# Fitting a helical minibinder to formylmethanofuran dehydrogenase

A binder that covers a patch of β-sheet must fit its nonpolar side chains while compensating any polar groups it takes away from water. This site on formylmethanofuran dehydrogenase from Methanomicrobiales poses that problem, with valines, isoleucines and alanines lying among acidic and basic residues. The starting binder is a three-helix protein of 72 residues.

Target sequence: MSEKTVGPRVGSSYPSFETCVGFHGGACIGLATGYRAATAAMSALRVSRPHDEELVCIAKTDACGVDAIQVVTGCIAGKGNLAVHDCGKHFFSSISRMSARAVRFRVRPDASPEPTEMDGLRKKVRSGAATPDEQSRYRALVRAAMERVLTLPRGDVVEFRGVLAEPSRVARIYASIDCARCGEPVADAKTRIVEGFRVCIPCAEEICRERGNRNA

Starting binder: MFKGLSREDRDLAIRILERLHDLLTGDDDDEAWDEFAEWYSEFLSRVDDPDAREELWDAMQDVVRYVDREQR

This is the structural model for those sequences.
Amino acid sequence: MSEKTVGPRVGSSYPSFETCVGFHGGACIGLATGYRAATAAMSALRVSRPHDEELVCIAKTDACGVDAIQVVTGCIAGKGNLAVHDCGKHFFSSISRMSARAVRFRVRPDASPEPTEMDGLRKKVRSGAATPDEQSRYRALVRAAMERVLTLPRGDVVEFRGVLAEPSRVARIYASIDCARCGEPVADAKTRIVEGFRVCIPCAEEICRERGNRNA
Amino acid sequence: MFKGLSREDRDLAIRILERLHDLLTGDDDDEAWDEFAEWYSEFLSRVDDPDAREELWDAMQDVVRYVDREQR
């Protein structure tokens, strides 16, 4: 019973990987990694799929993962909220108007390590020289790699290199933390760790005064 | 555009748009992204006017749309 309900809970409004396959016209490892990156980005942006102009995306690659980005985020050329600048980098950026969050992210290079034999099989398949057995073997390797990517922990697939966690604006409403001493909300960037607790700067200074009139 | 903003806030909005353009057309590294994100965050922290914030957003989308057309 519970395995039948294991389907997406968080971000359940996101399109499925199968929808990305239908849009792309086939499945590939890059589509799977792009799917994981896109869903991770949407979660980090705290945005369900936008109805028009809620997101902007920048892609520095034209790889098939961009199709998953388009399907999941709704950033597509026809809406004018996607730019593709193919410079061979596997980086993506996305900015949300509604959440005021922005992320820079990439697929981790080690998210889908290739088995040694895959490169040789790929070359044969692409050149048309692969036997039926070699083609079947290649497809099995690709399928296994995609399954692994789709089931890995998010942090093993996607790396966030720059996250706008706008503490001053978001902290006034929902992105602040509570000071462990005084309980008042404070932007995460304006906190200190004192004795294992995260506190606001005034409380950190007070604690240091209580102890630190005696540094000895 | 941005006629309700102080000169300083308008200059910040323009810098954000210029930096976004550079990210789209040139080098896109962690430092360039961090600078863009800090300026955008600063603008949002200084400017509460929802019309001005929407205007910046619309201009950012225009930059994206313009660059995308020029590259496609």

All structures and binding outcomes here come from computation rather than measurement. Each design is made from the incumbent, the best so far, and mutation positions always refer to the binder.

## 1. Position 36

With F to W at position 36, predicted binding comes out far weaker than for the starting incumbent. F36, in helix 2, rests against target I95, whereas the variant has no reliable pose. The larger indole may not fit the space, and F36 stays.

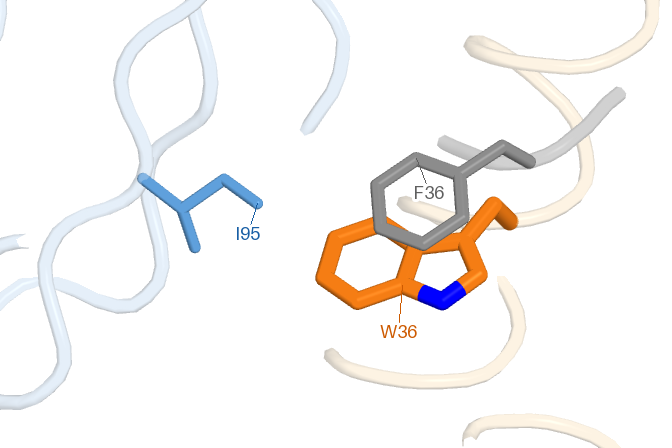
F to W at position 36 beside target I95, with the old side chain gray, the new one orange and target residues blue. In every panel, a dashed line is a polar contact in that particular model; the discussion ignores those that don't recur across predictions.

## 2. Positions 4, 23 and 41

The design with G to S at position 4, L to I at position 23 and S to A at position 41 is predicted to associate less readily than the incumbent. G4 has no lasting target contact, L23 makes a backbone hydrogen bond to target K60, and S41 grazes target L164 and E166. The variant cannot be placed reliably, no single mutation can be blamed, and all are dropped.

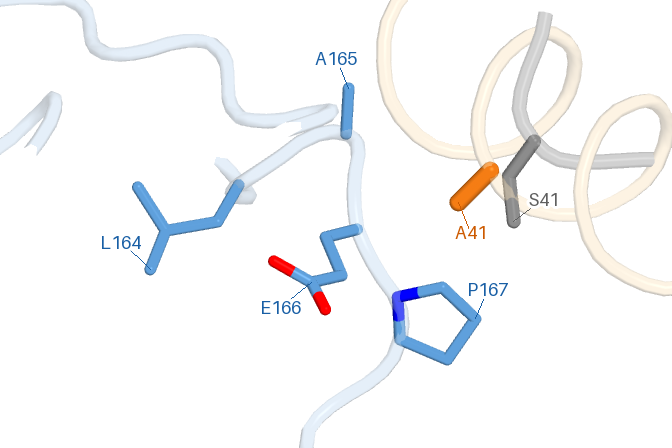
S to A at position 41 near target L164, A165, E166 and P167.

## 3. Position 41

Taken alone, S to T at position 41 is expected to loosen binding. Threonine keeps the hydroxyl but adds a β-branch, which helices tend to accommodate poorly. Without a dependable pose, that explanation remains conjecture. The incumbent stands.

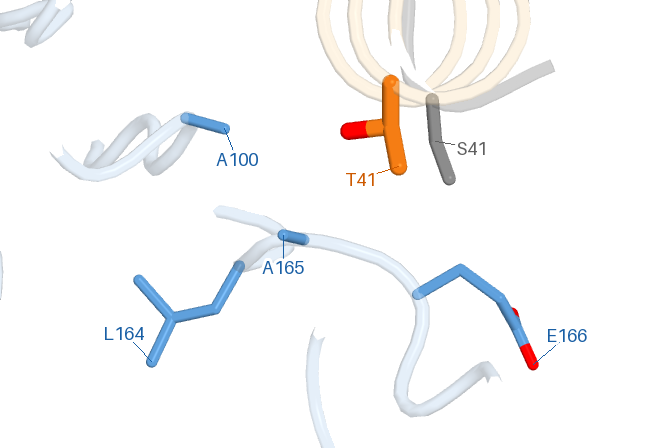
S to T at position 41 near target A100, L164, A165 and E166.

## 4. Position 41

With S to A at position 41, computed binding is probably weaker, and the pose is uncertain. Alanine suits helices, so helix preference cannot explain both substitutions. Serine may offer a useful combination of small size and polarity at the interface edge, and it is retained.

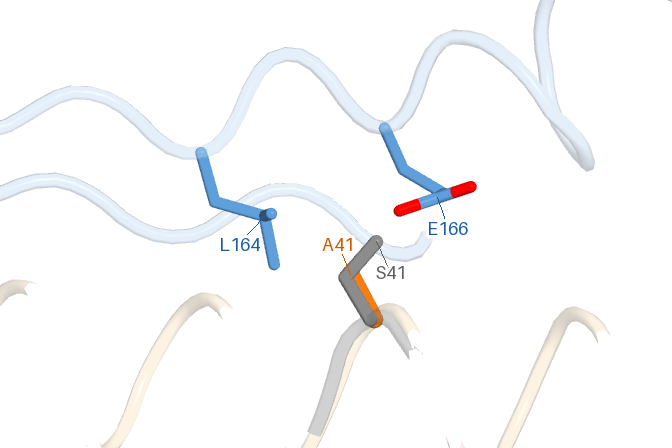
S to A at position 41, laid onto the earlier pose beside target L164 and E166.

## 5. Positions 23, 53 and 72

Combining L to A at position 23, R to K at position 53 and R to M at position 72 makes predicted association less favorable. L23 bonds to target K60 through the backbone, R53 has no steady partner, and R72 skims target A77 and V84. No clear pose emerges to separate their effects, and the set is discarded.

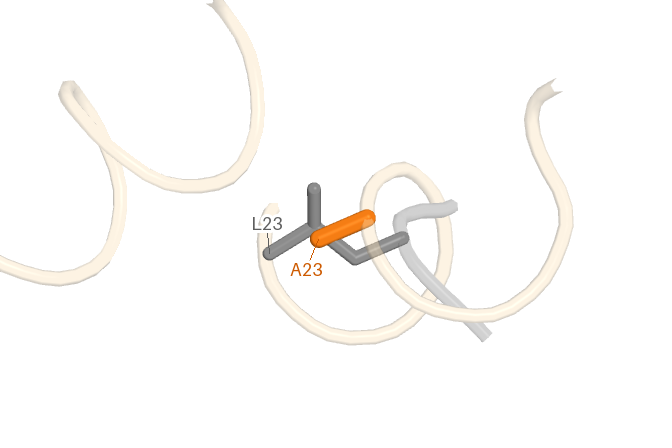
L to A at position 23, with no target residue close enough to draw.

## 6. Position 65

On its own, R to L at position 65 is predicted to make binding far less tight. R65, in helix 3, lies against G80 in a target loop, while the variant finds no convincing placement. That modest contact does not explain so large a loss. R65 stays.

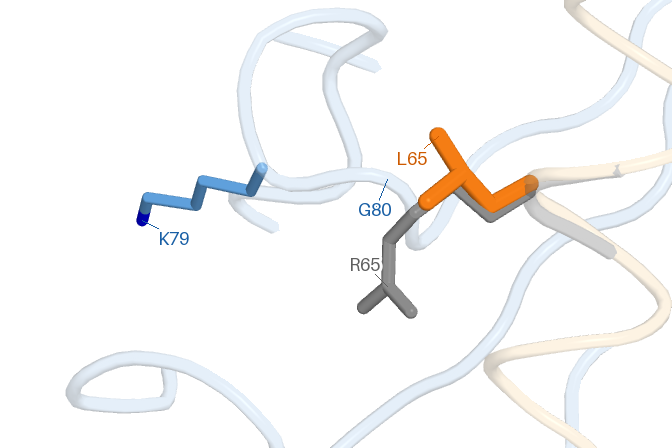
R to L at position 65, laid onto the earlier pose beside target K79 and G80.

## 7. Position 44

With L to E at position 44, modelled binding comes out weaker. L44, in helix 2, packs against target A100. The variant's pose is unresolved, but a carboxylate is plausibly a poor partner for that methyl group. L44 is kept.

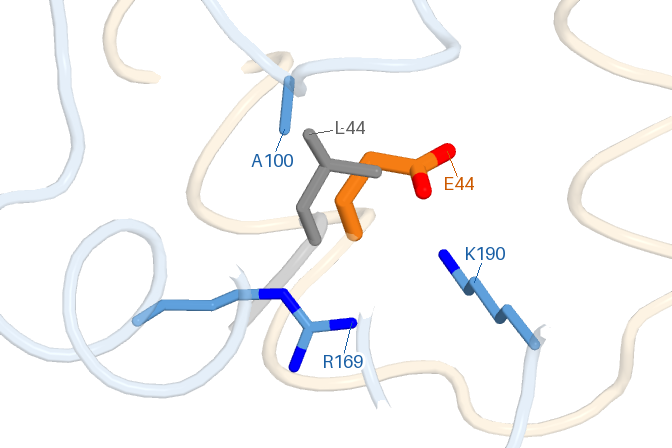
L to E at position 44 near target A100, R169 and K190.

## 8. Position 61

The design with Q to L at position 61 is predicted to associate far more readily and becomes the incumbent. Q61, in helix 3, meets target V56, while L61 lies against target loop residues E53 and N81. Leucine may fill this space without the cost of dehydrating an amide. The gain comes despite binder D28 losing its backbone hydrogen bond to target R104.

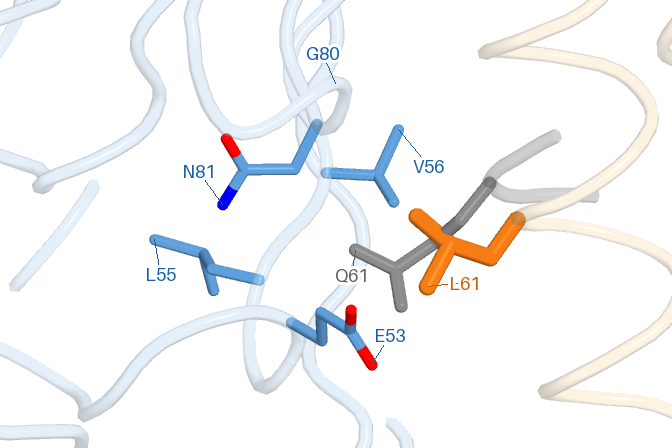
Q to L at position 61 among target E53, L55, V56, G80 and N81.

## 9. Position 68

Taken alone, D to H at position 68 is expected to bind less tightly than the incumbent. D68 brushes target A77, L82, A83 and V84, and H68 settles against A77. Elsewhere, binder W33 and D34 lose hydrogen bonds to the backbone of target V163, which may outweigh the new contact. The design is set aside.

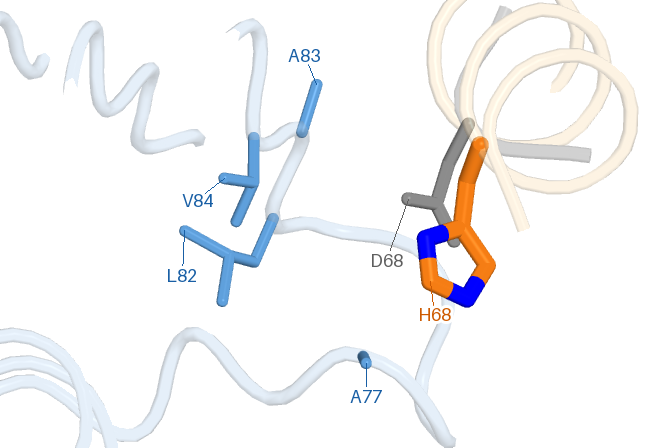
D to H at position 68 near target A77, L82, A83 and V84.

## 10. Position 38

With E to V at position 38, predicted binding comes out weaker. E38 only grazes target V163, and V38 has no persistent contact. The pose moves, giving binder T25 and D27 hydrogen bonds to target H85 but separating binder W33 from target S93 and V163. The cost may lie in this rearrangement, and E38 remains.

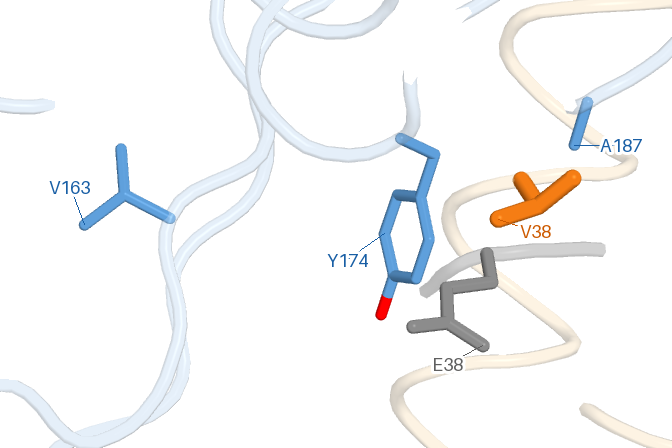
E to V at position 38 with target V163, Y174 and A187.

## 11. Positions 23, 29 and 33

The design with L to I at position 23, D to S at position 29 and W to F at position 33 is computed to associate less readily. I23 and S29 preserve their predecessors' contacts. F33 still covers target S93, A102, V103 and R104, but loses G162 and, lacking an indole NH, the hydrogen bond to V163. The pose also shifts, breaking the salt bridge from binder E54 to target R97. No cause is isolated, and the incumbent stands.

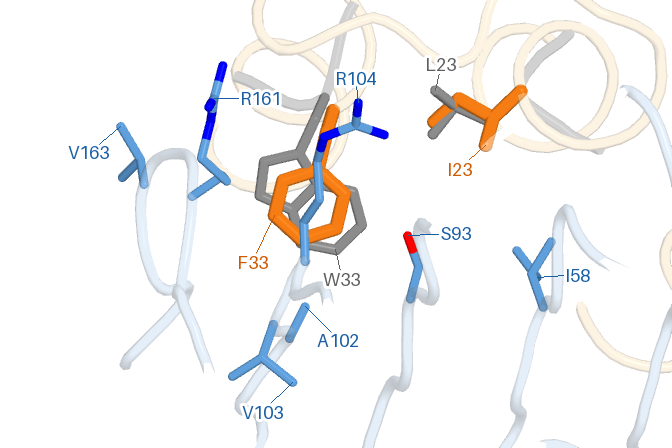
W to F at position 33 and L to I at position 23, with target I58, S93, A102, R104 and V163.

## 12. Positions 24, 54 and 68

Together, L to A at position 24, E to R at position 54 and D to H at position 68 are predicted to tighten binding, giving a new incumbent. A24 still touches target I58 but lacks L24's backbone hydrogen bond to K60. Position 54 trades its salt bridge with target R97 for one with target E54, and lies against R97 despite their like charges. H68 contacts target A77 and A83.

The binder shifts, bringing its L23 onto target I58 and its T25 and D27 into hydrogen bonds with target H85, while the bonds to target V163 disappear. H68 is unfavorable alone, so its companions either change its effect or outweigh it.

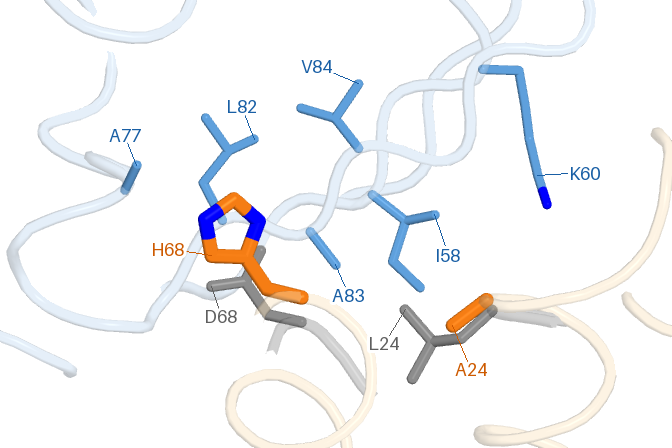
L to A at position 24 and D to H at position 68, with target I58, K60, A77 and A83.

## 13. Position 33

With W to F at position 33, predicted binding comes out about equal to the incumbent's. F33 loses target S93 but keeps A102, V103, R104 and G162. W33 no longer bonds to target V163 in this incumbent, which may be why a plain phenyl ring suffices. W33 is retained.

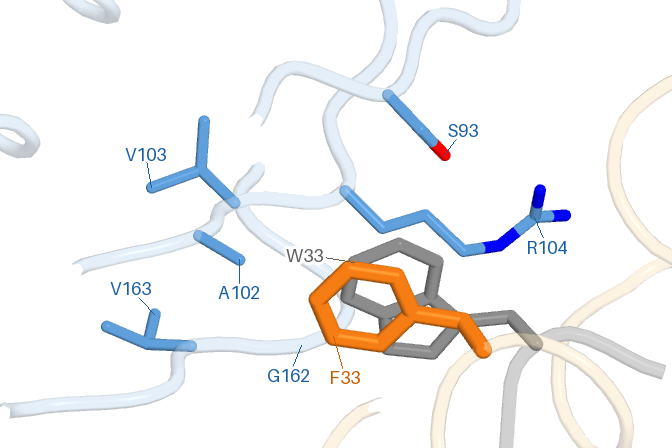
W to F at position 33 over target S93, A102, V103, R104 and G162.

## 14. Position 71

The design with Q to N at position 71 is predicted to associate about as readily as the incumbent. Q71 hydrogen-bonds to target H85, whereas the shorter N71 bonds to the backbone of target V84. One polar contact apparently replaces the other, and Q71 stays.

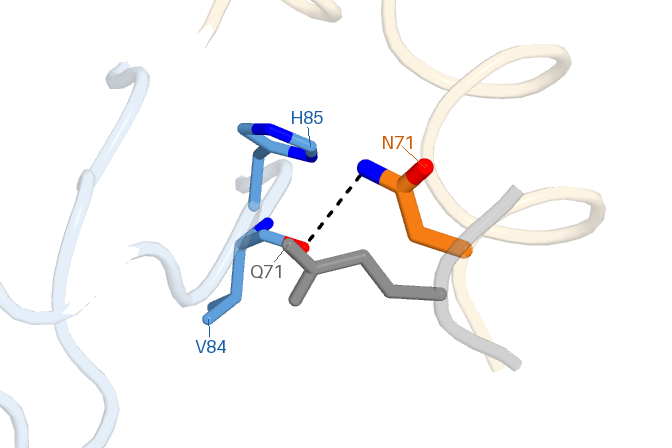
Q to N at position 71 beside target V84 and H85.

## 15. Positions 33, 65 and 71

Taken together, W to F at position 33, R to A at position 65 and Q to N at position 71 leave expected binding about as tight. F33 preserves the tryptophan's packing partners, and N71 engages target V84 and H85. A65 still meets target G80 but gives up R65's salt bridge to target E53, which seems dispensable in this combination. The incumbent is unchanged.

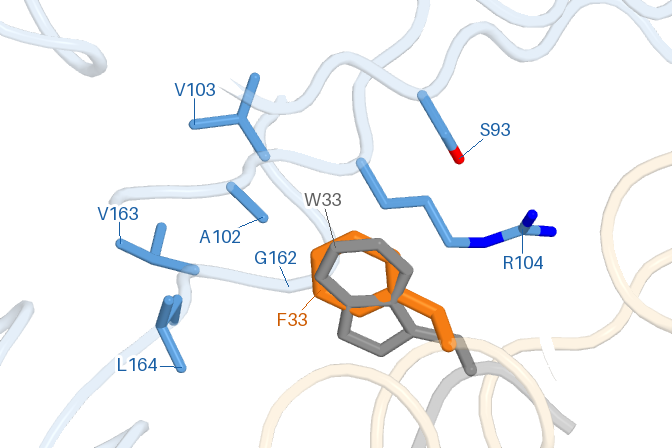
W to F at position 33 with target S93, A102, R104, G162 and L164.

## 16. Position 65

With R to E at position 65, computed binding comes out weaker. E65 touches target V56 instead of E53 and G80. In the altered pose, binder F36 leaves target I95, and binder W57 loses its hydrogen bond to the backbone of target E53. Repulsion from E53 may contribute, although charge cannot explain the earlier loss with leucine. R65 is kept.

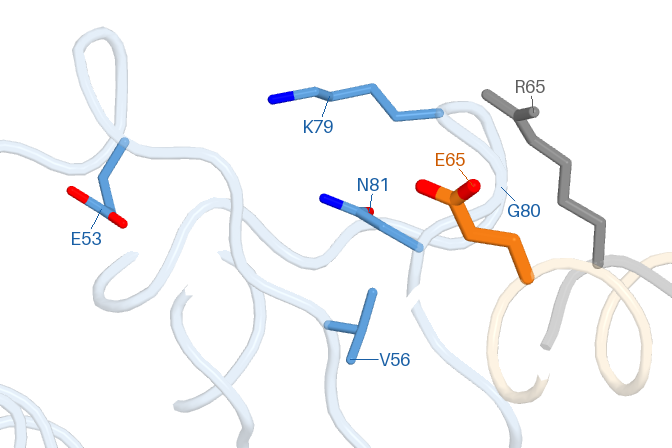
R to E at position 65 near target E53, V56, K79, G80 and N81.

## What the predictions favor

Design 12 is the best overall, with far stronger predicted binding than the start. It carries A24, R54, L61 and H68.

Final binder: MFKGLSREDRDLAIRILERLHDLATGDDDDEAWDEFAEWYSEFLSRVDDPDARRELWDAMLDVVRYVHREQR

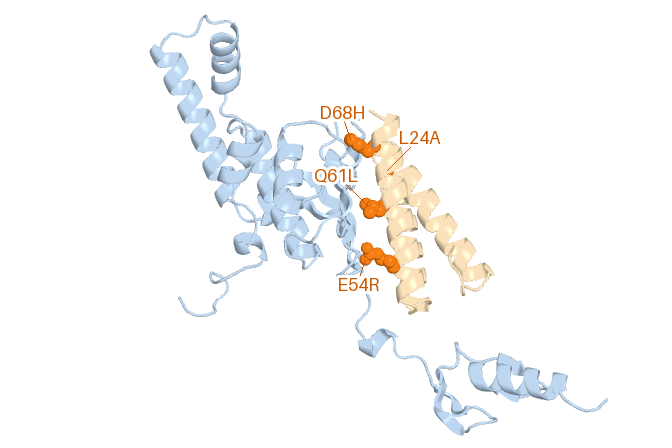
The final complex, with the target pale blue, the binder pale orange and side chains that differ from the start as orange spheres.

The predictions favor a nonpolar face across the target's strands. Binder W33 covers the region around target A102, binder F36 and M60 meet target I95, and binder W57 and V64 gather around target V56. Leucine at position 61 is the clearest single improvement. Position 33 accepts W or F in the final setting, while position 36 prefers F to W.

Around this face, binder D28 and D30 pair with target R104, and binder R53, R54 and R65 with target E166, E54 and E53, respectively. Binder T25, D27 and Q71 hydrogen-bond to target H85, and N serves about as well at position 71. A24, R54 and H68 are supported only as a set.

In the backgrounds tried, the predictions disfavor E at position 44, L or E at position 65, V at position 38, and T and probably A at position 41. Positions 38 and 41 scarcely reach the target, so sparse contact is no assurance that a residue can be changed freely.